Replacements at the interface between an antibody Fv and an Hpt domain-containing protein from Flavobacterium

The target is an Hpt domain-containing protein from Flavobacterium, and the sequence used here may be one domain of it: MEEPNFTYLNSLTAGDKAFEEKILKIIITEFPEEKNLYLNNIILNKLDQAANNVHKIKHKISLLGLEQSYGLASQHELNLINDNSILHEDFTEILNTINRFLKEL

The starting antibody Fv, with each chain numbered sequentially from its first residue, is: VH: QVQLQQSGAELMKPGASVKISCKATGYNFTLYDIAWVKQRPGHGLEWIGEIFPRFDDTNYNEKFKGKATFTADTSSNTAYMQLSSLTSEDSAVYYCARTMILYQAMDYWGQGTTLTVSS VL: DIQMTQTTSSLSASLGDRVTISCRASQDISNKLNWYQQKPDGTVKLLIYYADDLQSGVPSRFSGSGSGTDYSLTISNLEQEDIATYFCQQSYSYPFTFGGGTKLEIK

In silico complex, binder last:
């Protein structure tokens, strides 16, 4: 099971802890709103807009070292552009995993 | 020093295709998105889209889907934009720019590439 | 698409003046508002990101303010090198969009 981690973020910031903390604060602050925007667009069947939400969330997926989840999110985005939400439950599990991780910080 | 060096000016005929390059130096090319921006006199600036070289992942402004195609070559630290089926409306200055992580502001810009499409 | 409006298309001021350039978004953009300077030679630089954060290397006479839909760039103690066109841009929602620009001239 893939778990969130800071390997990518640490390599990006090269030991600059103030920069790491700034990035992490942005993730903690923005992720709940981005999750809610995505879920609302799914409920409203606005799949093109949901795809845009997925793309923005993918930046945070990448920063949290979730490479396999990034691949799934990319397929979900492509599916949404083609009016297909088959990966919605799998993507929601990625969102829940991130949410649990951020709450433990 | 972060620098983005773009290829030179292009003079093209309608219906042709052109590929504009953007060579990045001074940072890890795979860690940042590259955005592409169009500027025409009287039309301001238009965000064409972006590419994330780490995953070869693209996002296009709907207005430019079918017109613009982004690629990136991580071995040469170079991003590319191809414009197809050129018309006079494609005559513009085109910029590449690196985007800041999460803020998505364009923090370093290339010098611009002038494209002229004439019959 | 989010529309970004800069109602002042050109502005003339004297050296040493303080000028303010306004930008309005068609919806709340949660401070995801960036300011760019384009010199007459076409060179573009980021000045301000996230509404009021100063980019590294930008003189402190540049500052940003605002929230919600209304944002401003202020240039204090205007210098000759500040002759440029200034653009706002939102990075809140795809596609990212720019204001129409404000051309600053020094008389």
């Amino acid at each position: 099971m893939e778990e969130p981690n800071f390997t990518y973020l640490n390599s990006l910031t090269a030991g600059d802890k103030a920069f790491e903390e700034k990035i992490l604060k942005i993730i903690i602050t923005e992720f709940p709103e981005e999750k809610n925007l995505y879920l609302n667009n799914i409920i409203l069947n606005k799949l093109d807009q949901a795809a845009n939400n997925v793309h923005k969330i993918k930046h945070k997926i990448s920063l949290l070292g979730l490479e396999q989840s990034y691949g799934l999110a990319s397929q979900h985005e492509l599916n949404l552009i083609n009016d297909n939400s088959i990966l919605h439950e799998d993507f929601t599990e990625i969102l829940n995993t991130i949410n649990r991780f951020l709450k433990e910080l | 020093q972060v620098q983005l060096q773009q290829s030179g000016a292009e003079l093209m005929k309608p219906g042709a295709s052109v590929k504009i390059s953007c060579k990045a130096t001074g940072y890890n090319f795979t860690l940042y998105d590259i955005a592409w921006v169009k500027q025409r006199p009287g039309h301001g600036l238009e965000w064409i889209g972006e590419i994330f070289p780490r995953f070869d992942d693209t996002n296009y402004n709907e207005k430019f889907k079918g017109k613009a195609t982004f690629t990136a070559d991580t071995s040469s630290n170079t991003a590319y934009m191809q414009l197809s089926s050129l018309t006079s409306e494609d005559s513009a200055v085109y910029y590449c720019a690196r985007t800041m992580i999460l803020y998505q502001a364009m923090d370093y810009w290339g010098q611009g590439t002038t494209l002229t499409v004439s019959s | 698409d989010i529309q970004m409006t800069q109602t002042t298309s050109s502005l003339s001021a004297s050296l040493g003046d303080r000028v303010t350039i306004s930008c309005r978004a068609s919806q709340d953009i949660s401070n995801k508002l960036n300011w760019y300077q384009q010199k007459p030679d076409g060179t573009v630089k980021l000045l301000i990101y996230y509404a009021d954060d100063l980019q590294s290397g930008v003189p402190s006479r540049f500052s940003g303010s605002g929230s919600g839909t209304d944002y401003s760039l202020t240039i204090s103690n205007l210098e000759q090198e500040d002759i440029a066109t200034y653009f706002c841009q939102q990075s809140y929602s795809y596609p990212f969009t720019f204001g129409g620009g404000t051309k600053l001239e020094i008389k």

Every structure and every outcome described here is computed, not measured, and none has been tested at the bench.

The first mutant carries the replacement H:D57S. In the starting design, which is the first working design, H:D57 lies in CDR-H2, where it forms a salt bridge with the target's K58 and both hydrogen-bonds to and packs against Y70. It also sits near E77, which has the same negative charge. The mutant is predicted to bind much more weakly, and the working design stays as it is. H:S57 keeps a hydrogen bond to K58 and some packing on Y70, but serine has no charge to offer the lysine. That loss probably matters more than any relief from the repulsion by E77.

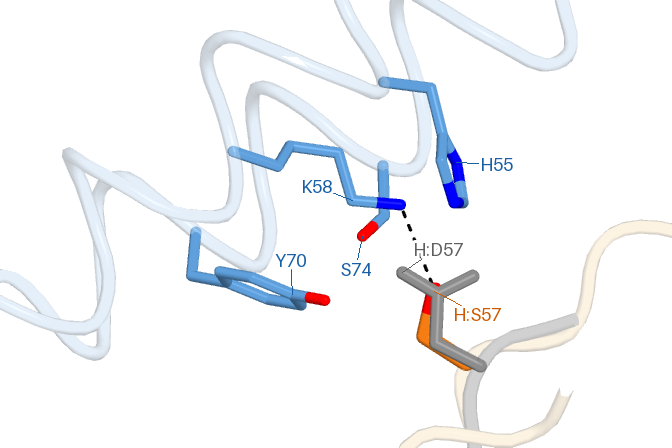
H:D57S in close-up, with the old side chain in gray, the new one in orange and the target's H55, K58, Y70 and S74 in blue. In every panel, a dashed line is a polar contact in that particular model; the description keeps to bonds found in a majority of the models.

The next mutant moves to CDR-H3 with H:L102D. H:L102 packs against I26, I27 and L63, three nonpolar residues of the target. The replacement is expected to reduce affinity, so H:L102 is retained. H:D102 still leans on I26 but no longer reaches I27 or L63, and the neighboring H:Y103 loses its packing on K22. A likely reason is that a charged side chain is poorly suited to a nonpolar surface.

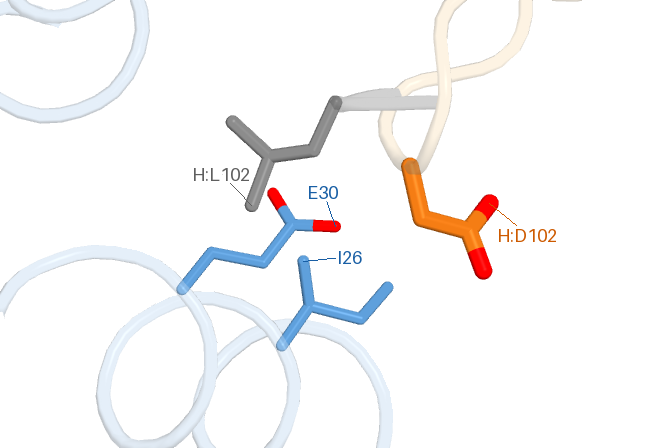
H:L102D in close-up, the earlier binder laid onto the new pose, with the target's I26 and E30.

H:F55V returns to CDR-H2. The phenylalanine it replaces packs on the target's Y70. This mutant is predicted to bind more weakly than the working design, which is unchanged. H:V55 still touches Y70, and H:F55's neighbor H:R54 loses a hydrogen bond to S62. Valine is smaller and has no aromatic ring, so it probably covers Y70 less well.

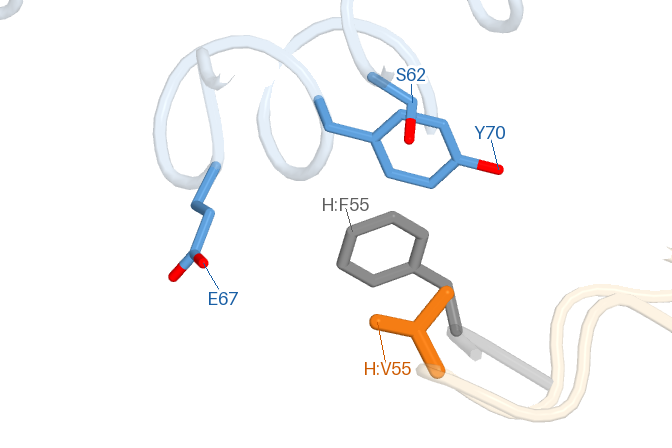
H:F55V in close-up, with the target's S62, E67 and Y70.

H:D57E tests the charged position in CDR-H2 again, this time with a residue that keeps the negative charge and is one carbon longer. The aspartate's contacts are those already described, with K58 and Y70. The replacement is expected to reduce affinity, though by less than serine does, and H:D57 remains. H:E57 preserves the salt bridge with K58 and the contacts with Y70, and adds a hydrogen bond to S74. Elsewhere, H:D33 loses its hydrogen bond to H59 and H:Q104 loses its own to K56. The extra length may be what disturbs the fit, since the charge is the same.

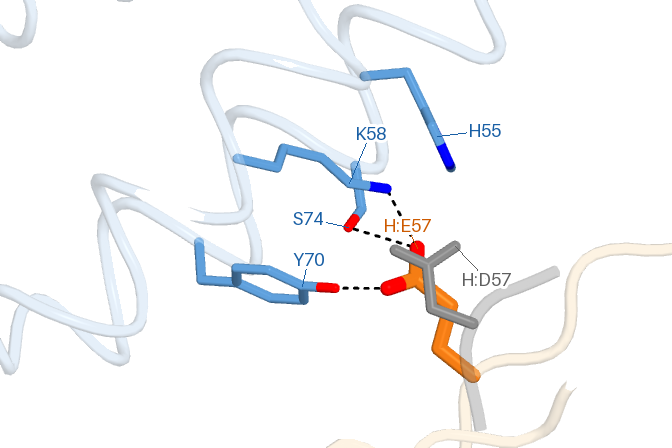
H:D57E in close-up, with the target's H55, K58, Y70 and S74.

In H:Y103F, a tyrosine of CDR-H3 gives up its hydroxyl group. H:Y103 packs on the target's K22 and I26. Predicted affinity is essentially unchanged, and the working design is not replaced. H:F103 keeps I26 and exchanges K22 for F19, while several small contacts shift elsewhere in the heavy chain. The hydroxyl makes no recorded hydrogen bond to the target, which may be why its removal costs so little.

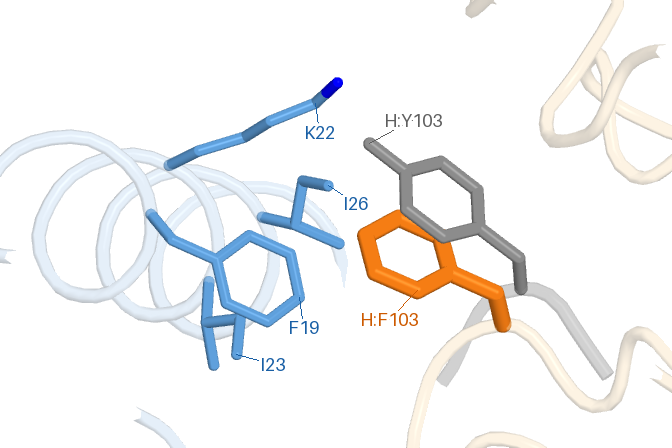
H:Y103F in close-up, with the target's F19, K22, I23 and I26.

The light chain is altered next, by L:K32S in CDR-L1. L:K32 forms a salt bridge with the target's E30, although it also lies close to K56, which carries the same positive charge. The mutant is predicted to bind far more weakly, and L:K32 is kept. The model does not settle on a trustworthy placement for this complex, so no new contacts can be read from it. Serine is short and uncharged, and the loss of a positive partner for E30 is the likeliest cause.

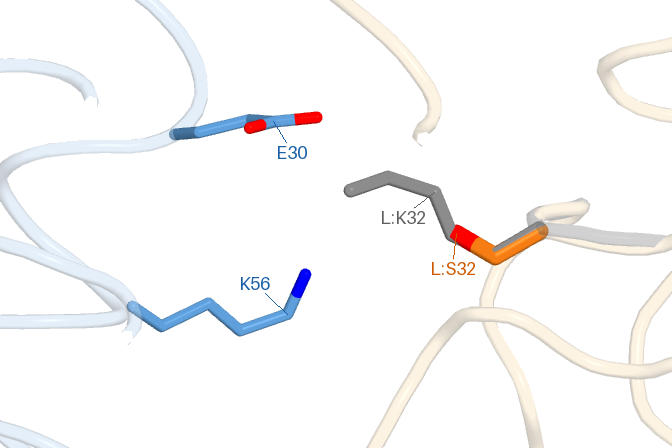
L:K32S in close-up, the mutant laid onto the pose of the earlier design, with the target's E30 and K56.

With H:D57Q, the CDR-H2 aspartate gives way to a side chain about as long as glutamate, polar but without charge. The contacts at stake are again the salt bridge with K58 and the hydrogen bond and packing with Y70. A large loss of affinity is expected, and the working design stands. Here too the predicted complex is too uncertain for its contacts to be described. Glutamate and glutamine are similar in size, so their different outcomes suggest that the negative charge itself is important opposite K58.

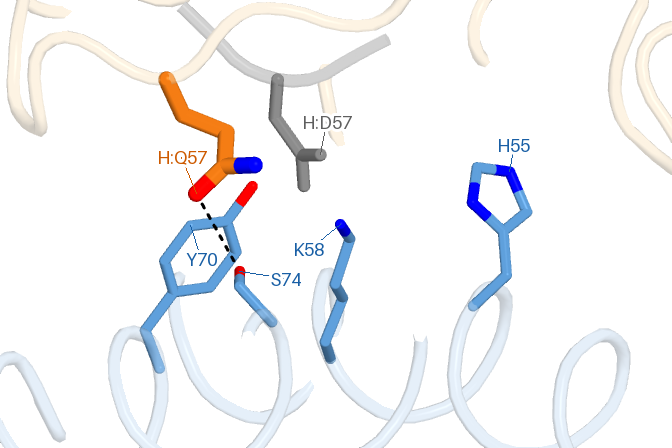
H:D57Q in close-up, with the target's H55, K58, Y70 and S74.

The mutant H:D33Y changes CDR-H1, where H:D33 makes a hydrogen bond to the target's H59. It is predicted to bind much more weakly, so the aspartate stays. H:Y33 in fact retains the hydrogen bond and adds packing on H59, so the local contacts alone do not account for the result. Around it, H:N59 loses its packing on H55 and H:R54 its hydrogen bond to S62. Tyrosine is much bulkier than aspartate, and may push neighboring residues out of favorable positions.

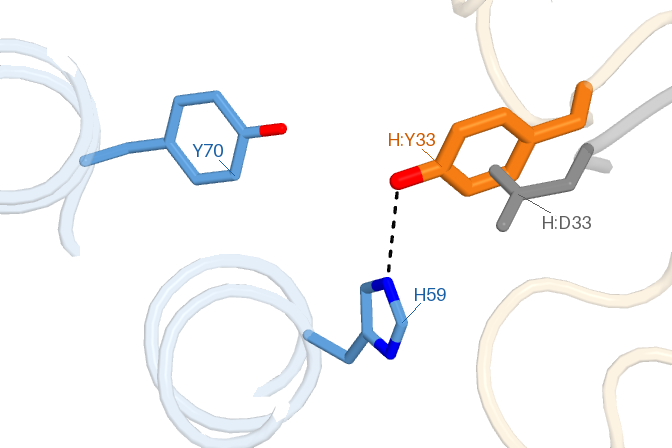
H:D33Y in close-up, with the target's H59 and Y70.

H:L102P goes back to the tip of CDR-H3, replacing the leucine that packs on I26, I27 and L63 with a smaller, more rigid nonpolar residue. The mutant is predicted to bind more tightly, and it becomes the working design. H:P102 packs on I23, I26 and L63, so it trades I27 for I23. H:F52 gains packing on Y8 and H:I101 on H59, while H:R54 loses its hydrogen bond to S62. Proline stays nonpolar, which suits this surface, but the contacts do not clearly show why it should surpass leucine.

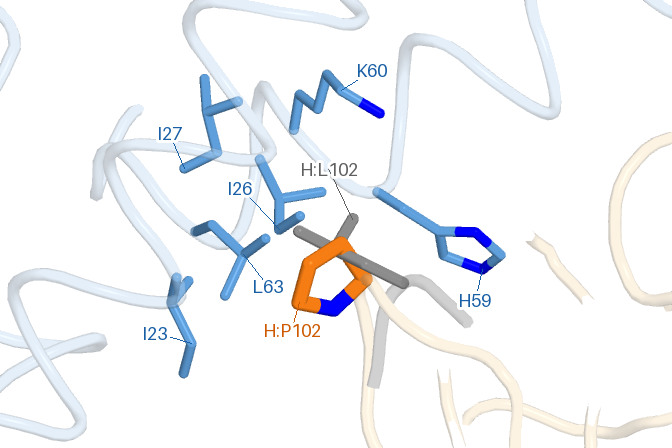
H:L102P in close-up, with the target's I23, I26, I27, H59, K60 and L63.

From this new working design, H:P102E puts a negatively charged side chain in place of the proline that packs on I23, I26 and L63. Affinity is expected to fall sharply, and H:P102 is kept. H:E102 makes only marginal contact with I23 and I26 and none with L63, though H:Q104 gains packing on H59. As with aspartate at this position, a charge facing nonpolar residues is the probable reason.

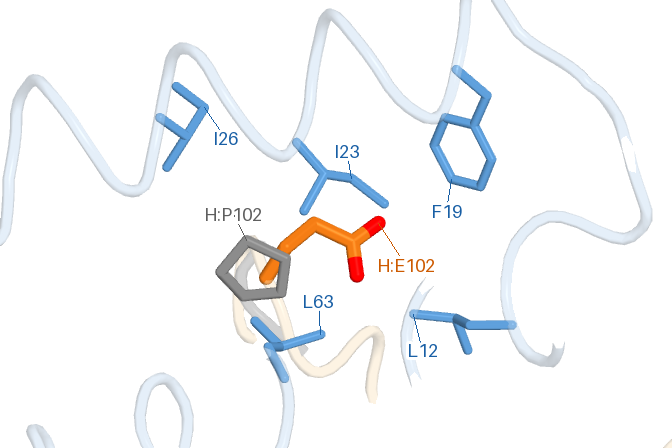
H:P102E in close-up, with the target's L12, F19, I23, I26 and L63.

H:D57M offers CDR-H2 a long nonpolar side chain instead of the aspartate, which still bridges to K58 and contacts Y70 in the working design. The mutant is predicted to bind far more weakly, and the aspartate remains. No reliable arrangement of the side chain emerges from the model. Methionine can neither pair with the charge of K58 nor hydrogen-bond well to Y70, which fits the losses seen with the other uncharged residues.

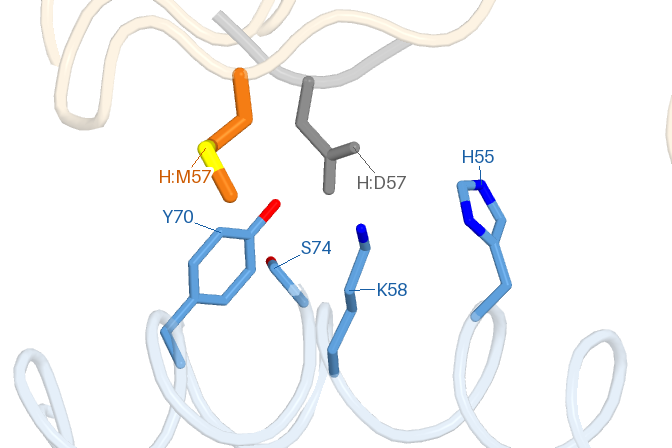
H:D57M in close-up, with the target's H55, K58, Y70 and S74.

H:F55Y adds a hydroxyl group to the phenylalanine that packs on Y70. The replacement is expected to enhance affinity, and it is carried forward alongside H:P102. H:Y55 packs on Y70 just as its predecessor does, and no other contact is recorded as changing. The aromatic ring is preserved, but the listed contacts do not explain the improvement.

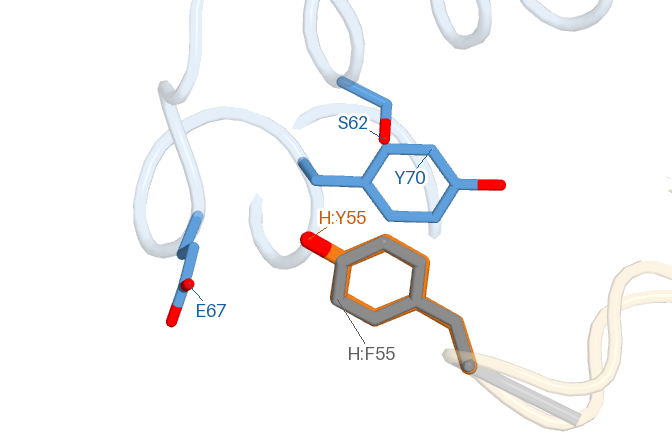
H:F55Y in close-up, with the target's S62, E67 and Y70.

L:S30V exchanges a small polar residue of CDR-L1 for a nonpolar one. L:S30 has only a slight contact with the target's E33. The mutant is predicted to bind about as tightly as the working design, which does not change. L:V30 has the same slight contact with E33, so a position this marginal probably has little influence.

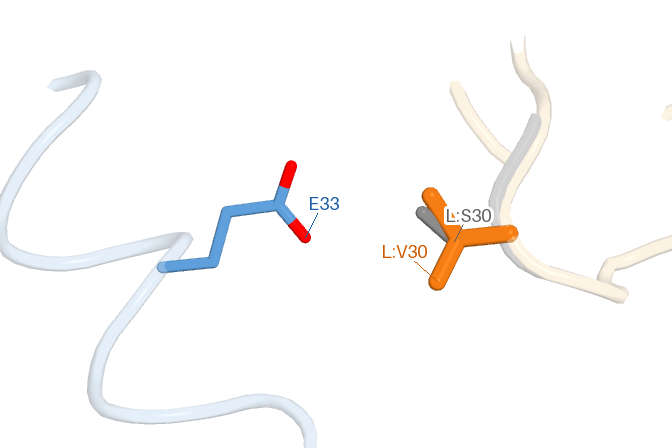
L:S30V in close-up, with the target's E33.

In H:P102W, the CDR-H3 proline that packs on I23, I26 and L63 is replaced by the largest aromatic side chain. This mutant is predicted to bind more tightly, and it takes over as the working design. H:W102 packs on L12, F19, I23 and L63. In addition, H:Q104 gains a hydrogen bond to H59 and L:Y50 one to E30, while H:F52 loses its packing on Y8. The broad, mostly nonpolar tryptophan probably covers more of this greasy surface than proline can.

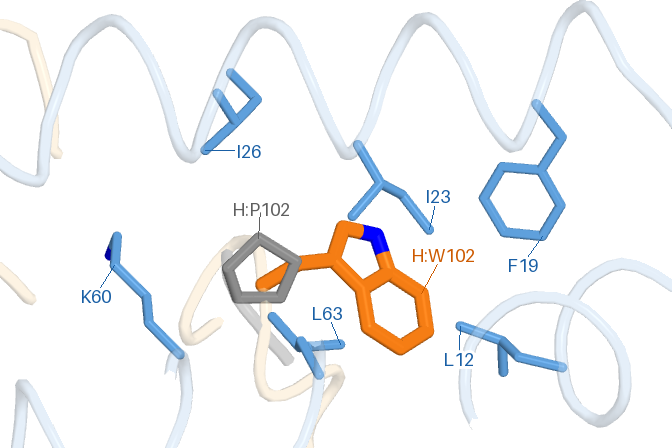
H:P102W in close-up, with the target's L12, F19, I23, I26, K60 and L63.

H:Y103R places a positive charge beside the new tryptophan, in exchange for the tyrosine that packs on K22 and I26. Predicted affinity barely moves, and H:Y103 is retained. H:R103 keeps its packing on I26 and forms a salt bridge with E30. At the same time L:Y50 loses its hydrogen bond to E30, and L:Y92 loses both its hydrogen bond to E33 and its packing there. The new charge pair may simply be offset by these losses in the light chain.

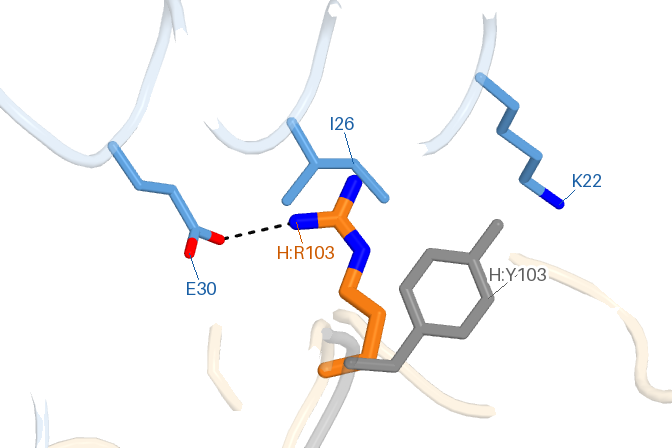
H:Y103R in close-up, with the target's K22, I26 and E30.

The best design overall is therefore the one carrying H:F55Y and H:L102W, and it is predicted to bind far more tightly than the starting antibody: VH: QVQLQQSGAELMKPGASVKISCKATGYNFTLYDIAWVKQRPGHGLEWIGEIFPRYDDTNYNEKFKGKATFTADTSSNTAYMQLSSLTSEDSAVYYCARTMIWYQAMDYWGQGTTLTVSS VL: DIQMTQTTSSLSASLGDRVTISCRASQDISNKLNWYQQKPDGTVKLLIYYADDLQSGVPSRFSGSGSGTDYSLTISNLEQEDIATYFCQQSYSYPFTFGGGTKLEIK

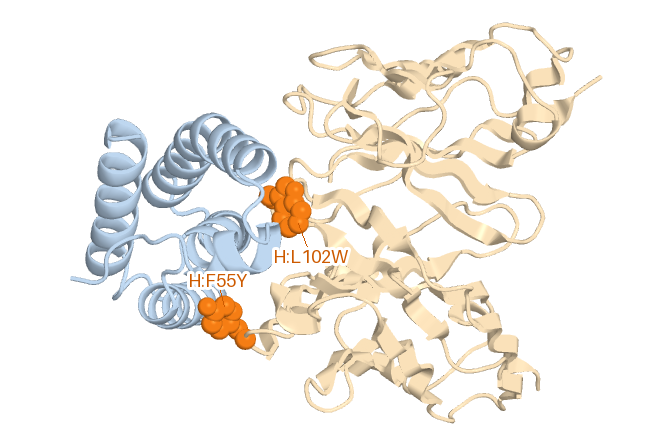
The whole final complex, with the target in pale blue, the binder in pale orange and the side chains that differ from the start as orange spheres.

Taken together, the predictions favor a binder that matches two kinds of surface on this target. The nonpolar patch formed by L12, F19, I23, I26 and L63 calls for a nonpolar side chain at H:102. Tryptophan does best there, proline surpasses leucine, and both acidic residues are unfavorable. Beside K58 and Y70, H:57 should remain aspartate. All three uncharged replacements are predicted to be very costly, and glutamate, which keeps the charge, is less harmful but still worse.

At H:55, facing Y70, an aromatic ring is favored over valine, and tyrosine over phenylalanine, for reasons the contacts leave open. L:K32 appears to be needed opposite E30, and H:D33 opposite H59, but each rests on a single replacement, so other side chains there remain untested. H:103 is tolerant, since phenylalanine and arginine both leave the prediction about where it was, and L:30 seems to matter little. What to avoid, then, is an acidic residue against the nonpolar patch, the loss of charge opposite K58 or E30, and added bulk at H:33.